Biochemist: The target is a bacterial CbbQ/NirQ/NorQ/GpvN family protein: MTKEFATAFAQRWVESWNAHDLEKTLSFYSEDFIIETPMALLLYPQSGGTVVGKSEVSKYWAIGLKKNPHLRFELLDVLVGVNSLGIHLFNASSNKKSIELMCFNSDMKVHKSIAIYAE

The starting nanobody, numbered sequentially like the target, is: EVQLVESGGGLVQAGGSLRLFCAASGFTLSDSTNAWLRQAPGKRREWVALIRSDGSTYYAKSVKDRFTISRDNAKNTVSLQMNSLKPEDTAIYFCAKFHGVLGHLKSSWGQGTQVTVSS

The predicted pose of the binder on its target:
Amino acid sequence: MTKEFATAFAQRWVESWNAHDLEKTLSFYSEDFIIETPMALLLYPQSGGTVVGKSEVSKYWAIGLKKNPHLRFELLDVLVGVNSLGIHLFNASSNKKSIELMCFNSDMKVHKSIAIYAE
Amino acid sequence: EVQLVESGGGLVQAGGSLRLFCAASGFTLSDSTNAWLRQAPGKRREWVALIRSDGSTYYAKSVKDRFTISRDNAKNTVSLQMNSLKPEDTAIYFCAKFHGVLGHLKSSWGQGTQVTVSS
């Protein structure tokens, strides 16, 4: 994928999270979407750290947004792969950095992601 | 600041039992989510069991009904009772603590304790 596409995608993705718009955020993802994230061990422990399917991810993210109404990301950088990208983020509410790795399917929906947090 | 120390690992025959302990210093375990994870040689680290601050417990399918996680708040320890052990349970077992909100995760890990199950 191009740097231009990846940058535009990352900007729209960050905007949807900052609007706390769960429906818009989920629209970037496929129905079979899987996220691997240590945050799910904390907020959605039945997942074991891997949330499978957009329906379950919707429940997990709804809990997270309720518990963090001040969530606000700033985009630091975007790194580009063949059918993947990395979003380097700053969380203004916690003053911490994180990385969101995303893999796209043939319909250009995110079907797998990995969240990586700073200590 | 935060320190987690695992103990109780060792060599045991298949069908046997073993109890692991995780001692914490620098924080109170009961106000966070505590977990056991394991890593077999050449494999990825996998989640095993966790206990939330409210005392609710969750288990990976591979260990459900054989392993029991518990927390002793007076001793500030978390333990894992492992029954009906199988050779595939052979791994380094790690104690972990998770705390945070969506967008920010703080985690602490122990050094691990070896469990070896012989046939």

Structural biologist: The structures and binding effects, however plausible, are computed rather than measured.

Biochemist: Can the nanobody's leucine 105 to alanine variant out-bind the starting design?

Structural biologist: No, it is predicted to fall short. Leu105, in the CDR3 loop, rests against target Pro38, Met39, Leu42 and Tyr117. Alanine probably leaves this hydrophobic patch underfilled, though the variant has no reliable modelled placement.

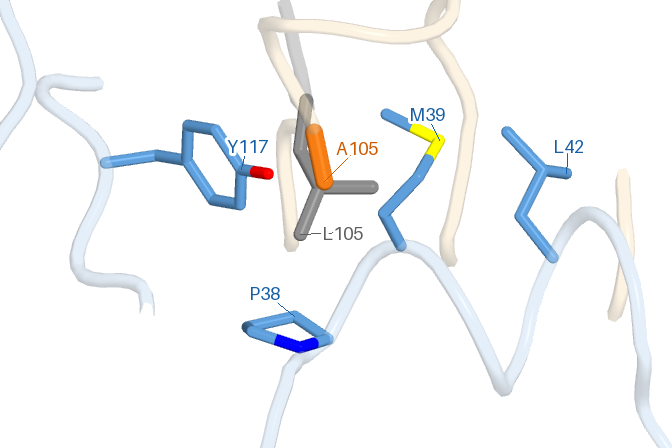
Leucine 105 to alanine, with the old side chain gray, the new one orange, and target Pro38, Met39, Leu42 and Tyr117 blue. Here and below, any dashes link polar atoms that lie close in one sampled model; a bond that most other predictions lack is treated as absent in the text.

Biochemist: Could glycine 103 to tyrosine with histidine 104 to serine weaken the interaction?

Structural biologist: Yes, it is predicted to. In CDR3, Gly103's backbone hydrogen-bonds to target Asn91, and His104 lies against target Ser94 and Lys96. The variant's position is uncertain, and either added bulk or the lost histidine ring could be responsible.

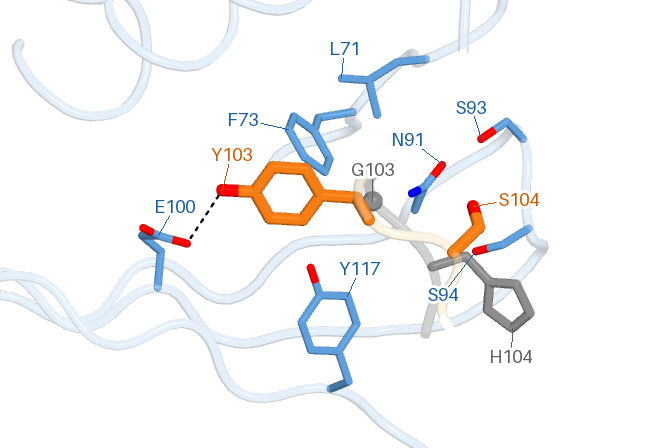
Glycine 103 to tyrosine and histidine 104 to serine, with target Asn91, Ser93 and Ser94.

Biochemist: Is the leucine 105 to valine variant a stronger or weaker binder?

Structural biologist: Stronger, by prediction, so it becomes the incumbent, the design that later steps build on. Valine keeps target Pro38, Met39 and Tyr117 while giving up Leu42. Its compact, branched shape may fit more comfortably, but the contacts alone don't explain the gain.

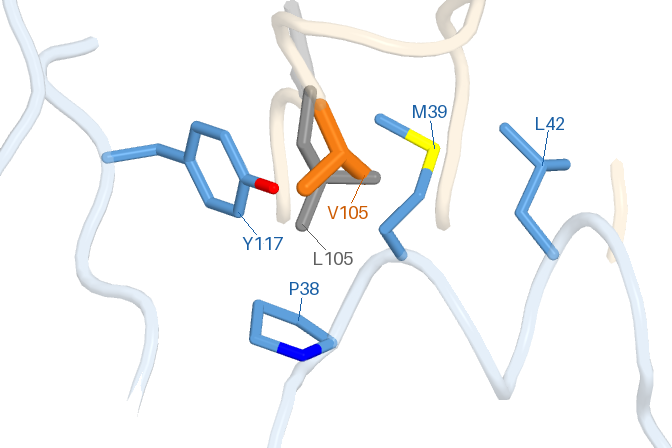
Leucine 105 to valine, with target Pro38, Met39, Leu42 and Tyr117.

Biochemist: With leucine 102 to aspartate and valine 105 to tryptophan, would the binder hold on more firmly?

Structural biologist: No, far less firmly in the predictions, with no dependable placement. CDR3's Leu102 sits among target Leu43, Gly64, Leu65 and Leu71, where burying a charge would be costly. Tryptophan may also overcrowd valine's patch; this step cannot separate the effects.

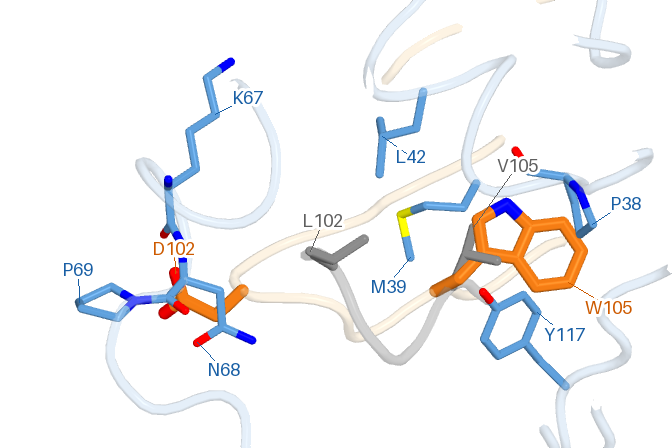
Leucine 102 to aspartate and valine 105 to tryptophan, overlaid on the earlier pose, with target Met39, Asn68 and Tyr117.

Biochemist: Does tyrosine 58 to isoleucine with glycine 103 to histidine undermine what the incumbent does well?

Structural biologist: Yes, predicted binding drops sharply. Tyr58, in CDR2, leans on target Pro45 and Gln46, while Gly103 bonds to target Asn91. Removing one ring or adding the other could disturb these contacts, but the new arrangement is too uncertain to tell.

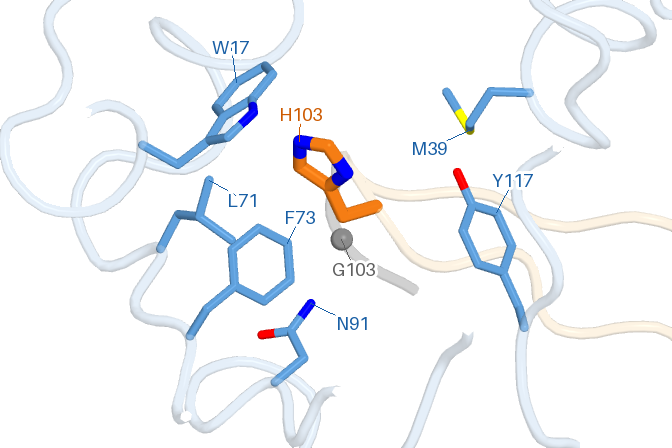
Glycine 103 to histidine, with target Trp17, Leu71, Phe73 and Asn91.

Biochemist: Can leucine 102 to methionine with valine 105 to methionine out-bind the incumbent?

Structural biologist: No, it is predicted to fall far short. Met102 trades target Leu65 and Leu71 for Tyr60 and Trp61, keeping its backbone bond to Asn68. Met105 retains valine's partners, and binder Ser107 gains hydrogen bonding to target Glu119. These contacts don't explain the loss; ordering flexible methionines may carry a cost.

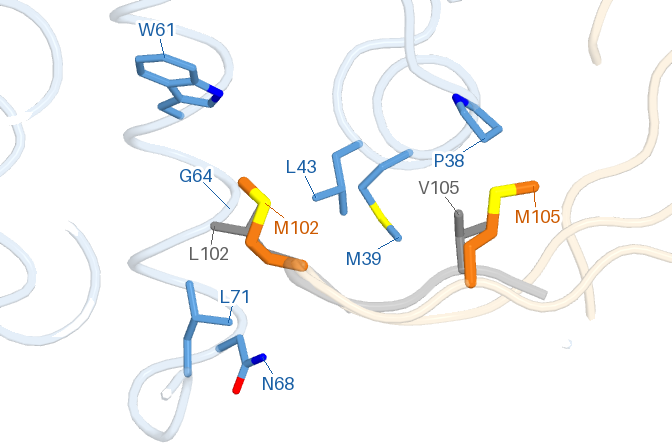
Leucine 102 to methionine and valine 105 to methionine, with target Pro38, Met39, Leu43 and Trp61.

Biochemist: Could glycine 103 to phenylalanine alone weaken the interaction?

Structural biologist: Yes, the predicted weakening is large, and no clear binding mode emerges. With Gly103's backbone against target Asn91, the loop as currently arranged may have no room for a ring.

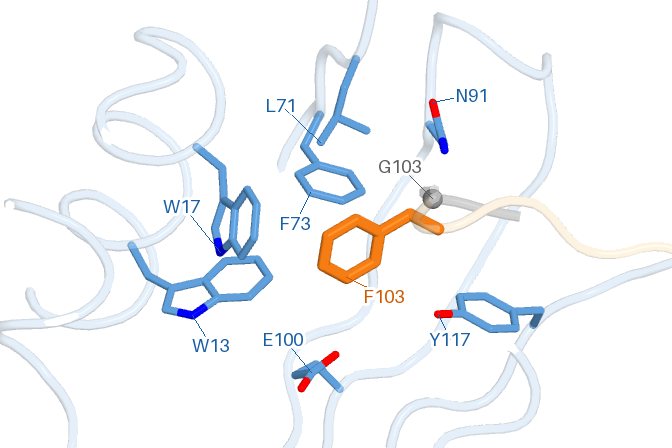
Glycine 103 to phenylalanine, with target Trp13, Trp17, Phe73 and Asn91.

Biochemist: Is glycine 103 to glutamine with histidine 104 to methionine stronger or weaker than the incumbent?

Structural biologist: Much weaker, as modelled. The original residues engage target Asn91, Ser94 and Lys96, whereas their replacements cannot be placed reliably. Long, flexible side chains may unsettle this stretch, though neither can be blamed individually.

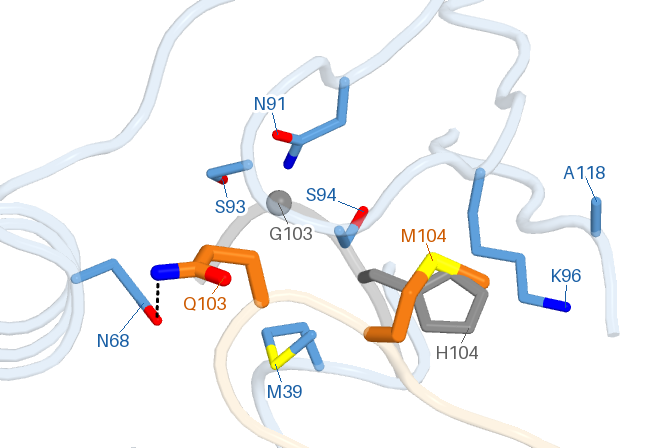
Glycine 103 to glutamine and histidine 104 to methionine, with target Asn91, Ser94 and Lys96.

Biochemist: Would arginine 52 to glutamate with histidine 104 to threonine give a firmer hold?

Structural biologist: No, a far looser one is predicted. CDR2's Arg52 sits near the similarly charged target Lys67, so reversal looks attractive, yet the variant finds no convincing position. Losing His104's packing against target Ser94 and Lys96 may outweigh any benefit, or arginine itself may matter.

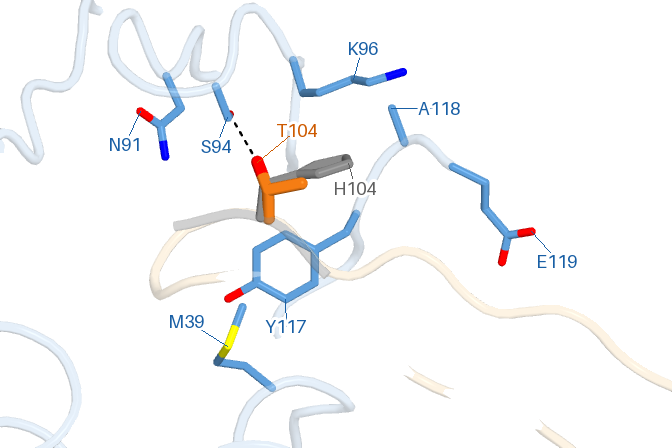
Histidine 104 to threonine, with target Ser94, Lys96 and Tyr117.

Biochemist: Does leucine 102 to glycine with valine 105 to isoleucine undermine the incumbent?

Structural biologist: No, it improves predicted binding, and both mutations carry forward. Gly102 gives up leucine's packing, and its backbone bonds to target Asn91 and Ser93 instead of Asn68. Gly103 switches from target Asn91 to Asn68, which binder Val101 leaves. His104 gains target Tyr117 and a hydrogen bond to Ala118's backbone, while Ile105 reaches target Leu42. Glycine's flexibility plausibly lets the loop resettle, but the credit belongs to the pair.

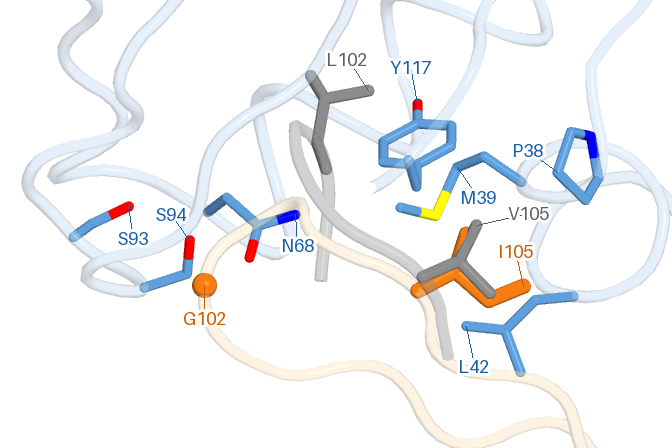
Leucine 102 to glycine and valine 105 to isoleucine, with the old binder overlaid on the new pose beside target Leu42, Asn68 and Ser93.

Biochemist: Can the tyrosine 58 to glycine variant out-bind this new incumbent?

Structural biologist: No, it is expected to fall short. Tyr58 covers target Pro45, whereas glycine makes no lasting contact, and binder Leu50 also loses target Leu41. Aromatic rings stack well on proline, which likely makes this one useful.

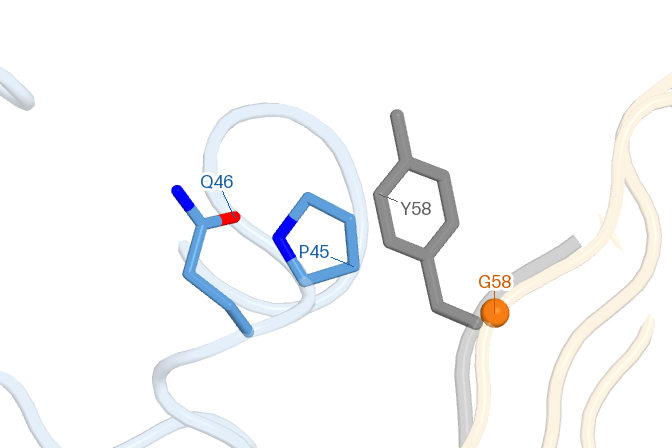
Tyrosine 58 to glycine, with target Pro45 and Gln46.

Biochemist: Could leucine 50 to aspartate weaken the interaction?

Structural biologist: Yes, severely, according to the prediction. Leu50, in CDR2, nestles against target Leu41 and Pro45. The variant has no trustworthy placement, probably because these nonpolar neighbours cannot compensate a carboxylate for losing water.

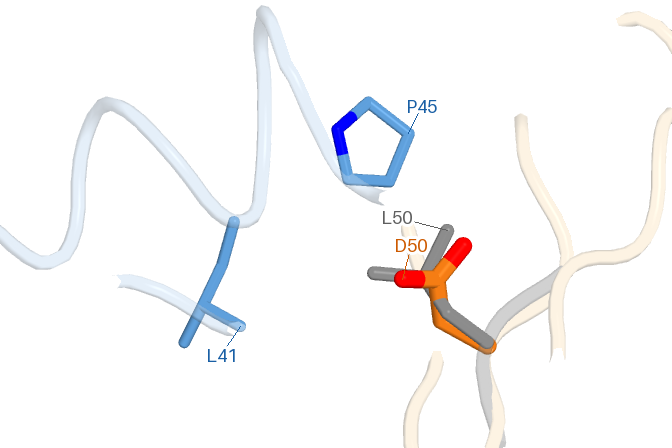
Leucine 50 to aspartate, overlaid on the earlier pose, with target Leu41 and Pro45.

Biochemist: Is glycine 100 to glutamate with glycine 102 to leucine stronger or weaker?

Structural biologist: Neither; predicted binding is about on par, so the incumbent stays. CDR3's Gly100 only grazes target Leu42, while glutamate meets Met39 and Leu42, forms a salt bridge with Lys67 and hydrogen-bonds to Asn68. Leu102 keeps the backbone bond to target Asn91 but exchanges the Ser93 bond for packing against Ser93 and Ser94. Binder His104 loses Ser94, so gains and losses may cancel.

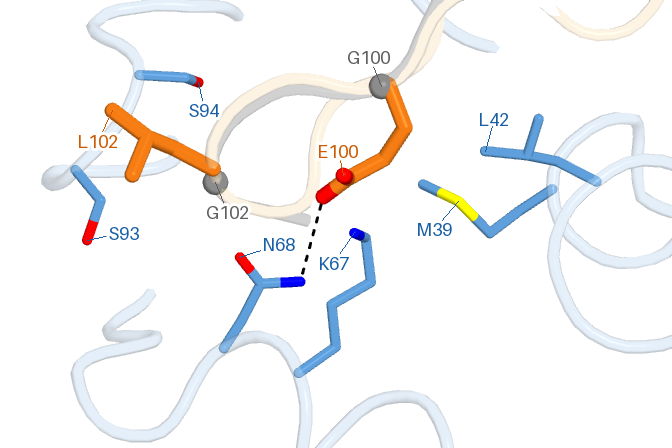
Glycine 100 to glutamate and glycine 102 to leucine, with target Lys67, Asn68, Ser93 and Ser94.

Biochemist: With arginine 52 to methionine, would the binder hold on more firmly?

Structural biologist: No, much less firmly by prediction, and its placement becomes doubtful. Arg52 merely brushes target Leu42 and Pro45, so direct contacts don't account for such a large loss.

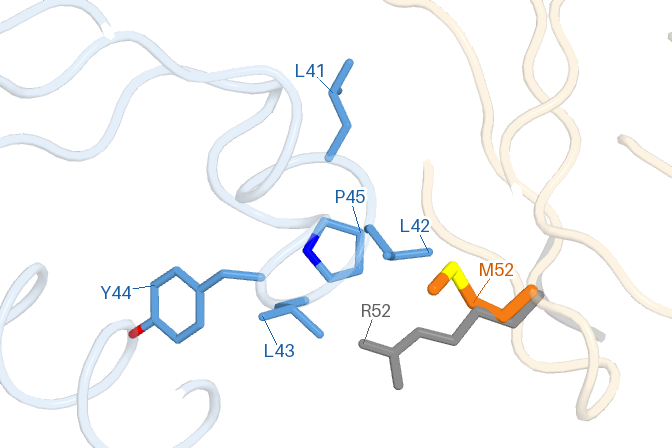
Arginine 52 to methionine, overlaid on the earlier pose, with target Leu42 and Pro45.

Biochemist: Do histidine 99 to glutamate, glycine 100 to glutamate and isoleucine 105 to valine together undermine the incumbent?

Structural biologist: No, they build on its predicted binding, and all three are kept. Glu100 adds packing against target Met39, a salt bridge to Lys67 and a hydrogen bond to Asn68. Glu99, like histidine, only skims target Leu42, and Val105 retains isoleucine's partners. Binder Phe98 gains target Pro38 and Leu42, although framework Arg44 comes near the like-charged target Lys112. The salt bridge is a plausible contributor, but no step isolates it.

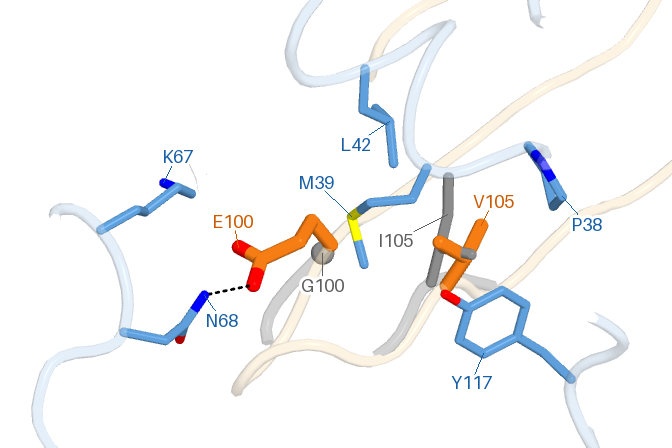
Isoleucine 105 to valine and glycine 100 to glutamate, with target Met39, Lys67, Asn68 and Tyr117.

Biochemist: Can a variant with glycine 103 to serine, histidine 104 to valine and lysine 106 to aspartate out-bind that?

Structural biologist: No, it is predicted to fall far short, without settling into a credible position. Gly103 bonds to target Asn68 and Asn91; His104 touches target Ser94, Lys96, Tyr117 and Ala118; binder Lys106 has no steady partner. Valine cannot reproduce histidine's hydrogen bond to Ala118, which may be part of the cost.

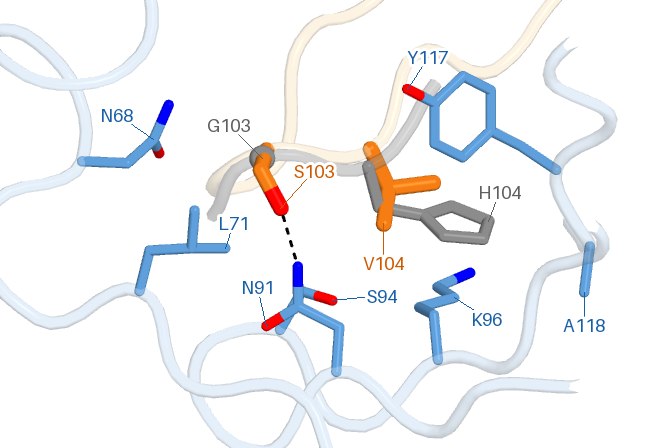
Histidine 104 to valine and glycine 103 to serine, with target Asn68, Asn91, Lys96 and Ala118.

Biochemist: Could leucine 50 to tyrosine, arginine 52 to leucine and tyrosine 58 to phenylalanine weaken the interaction?

Structural biologist: Yes, greatly in the predictions, and the nanobody shifts. Tyr50 adds target Gln46 to Pro45, Leu52 moves onto target Leu43 and Lys67, and Phe58 leaves target Pro45 for Ile63. Despite new hydrogen bonds elsewhere, framework Arg44 loses its salt bridge to target Glu36, and framework Trp47 loses target Leu41. The reshaped CDR2 may seat the whole binder less well.

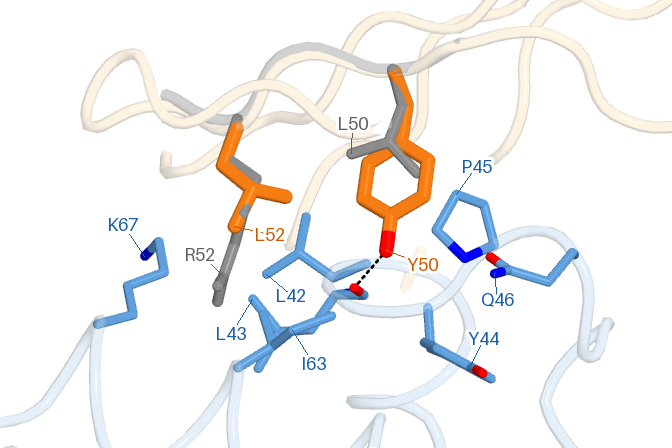
Leucine 50 to tyrosine and arginine 52 to leucine, with the old binder overlaid on the new pose beside target Leu43, Pro45, Gln46 and Lys67.

Biochemist: Is the tyrosine 58 to methionine variant stronger or weaker than the incumbent?

Structural biologist: Weaker, as computed. Methionine still touches target Pro45, which binder Trp47 now reaches too, and binder Glu100 gains target Leu42. However, Gly103 loses its bond to target Asn91. A flexible chain may brace the proline less well than a flat ring.

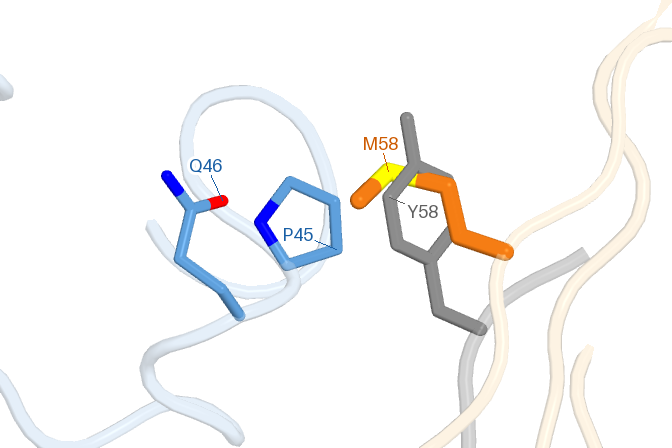
Tyrosine 58 to methionine, with target Pro45 and Gln46.

Biochemist: Would glycine 103 to phenylalanine make the present incumbent hold on more firmly?

Structural biologist: No, about as firmly in the predictions, so glycine stays. Phe103 preserves the backbone bonds to target Asn68 and Asn91, and its ring settles among Trp17, Met39, Leu43, Gly64, Leu71 and Phe73. Why that brings no gain is unclear. Its new tolerance may reflect space vacated by binder Leu102, which touches several of those residues in the earlier loop.

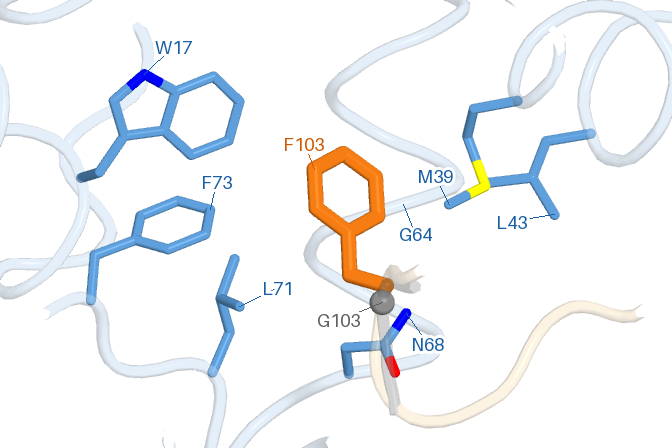
Glycine 103 to phenylalanine, with target Trp17, Leu43, Leu71 and Phe73.

Biochemist: Which design ranks best overall?

Structural biologist: The one carrying histidine 99 to glutamate, glycine 100 to glutamate, leucine 102 to glycine and leucine 105 to valine. It is predicted to bind far better than the start, with moderate confidence in its interface: EVQLVESGGGLVQAGGSLRLFCAASGFTLSDSTNAWLRQAPGKRREWVALIRSDGSTYYAKSVKDRFTISRDNAKNTVSLQMNSLKPEDTAIYFCAKFEEVGGHVKSSWGQGTQVTVSS

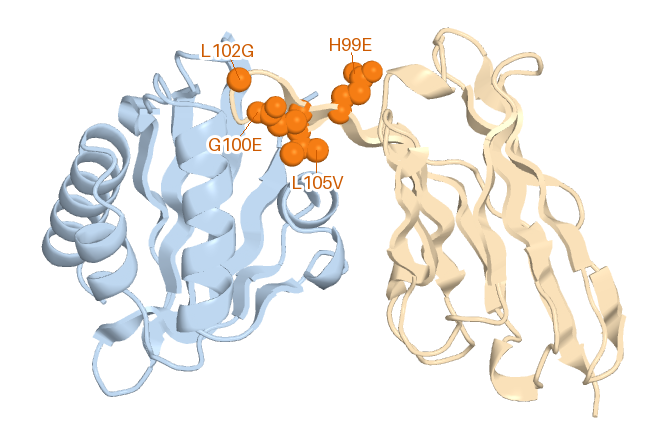
The final complex, with the target pale blue, the binder pale orange and side chains that differ from the start as orange spheres.

Biochemist: What does this target want from a binder?

Structural biologist: The predictions favor a branched hydrophobic residue, valine or isoleucine, at binder position 105 against target Pro38, Met39, Leu42 and Tyr117. They favor a CDR3 combining Glu100 facing target Lys67, glycines at 102 and 103 offering their backbones to target Asn91 and Asn68, and His104 reaching target Ala118. Binder Trp47, Leu50, Tyr58 and Phe98 supply nonpolar and aromatic cover around target Leu41, Leu42 and Pro45, while framework Arg44 pairs with target Glu36.

They disfavor alanine at 105, aspartate at 50, removing the ring at 58 and replacing Arg52. Every His104 replacement also fares worse, though always alongside other mutations. Bulk at 103 is tolerated only in the rearranged loop, and even there it brings no predicted advantage.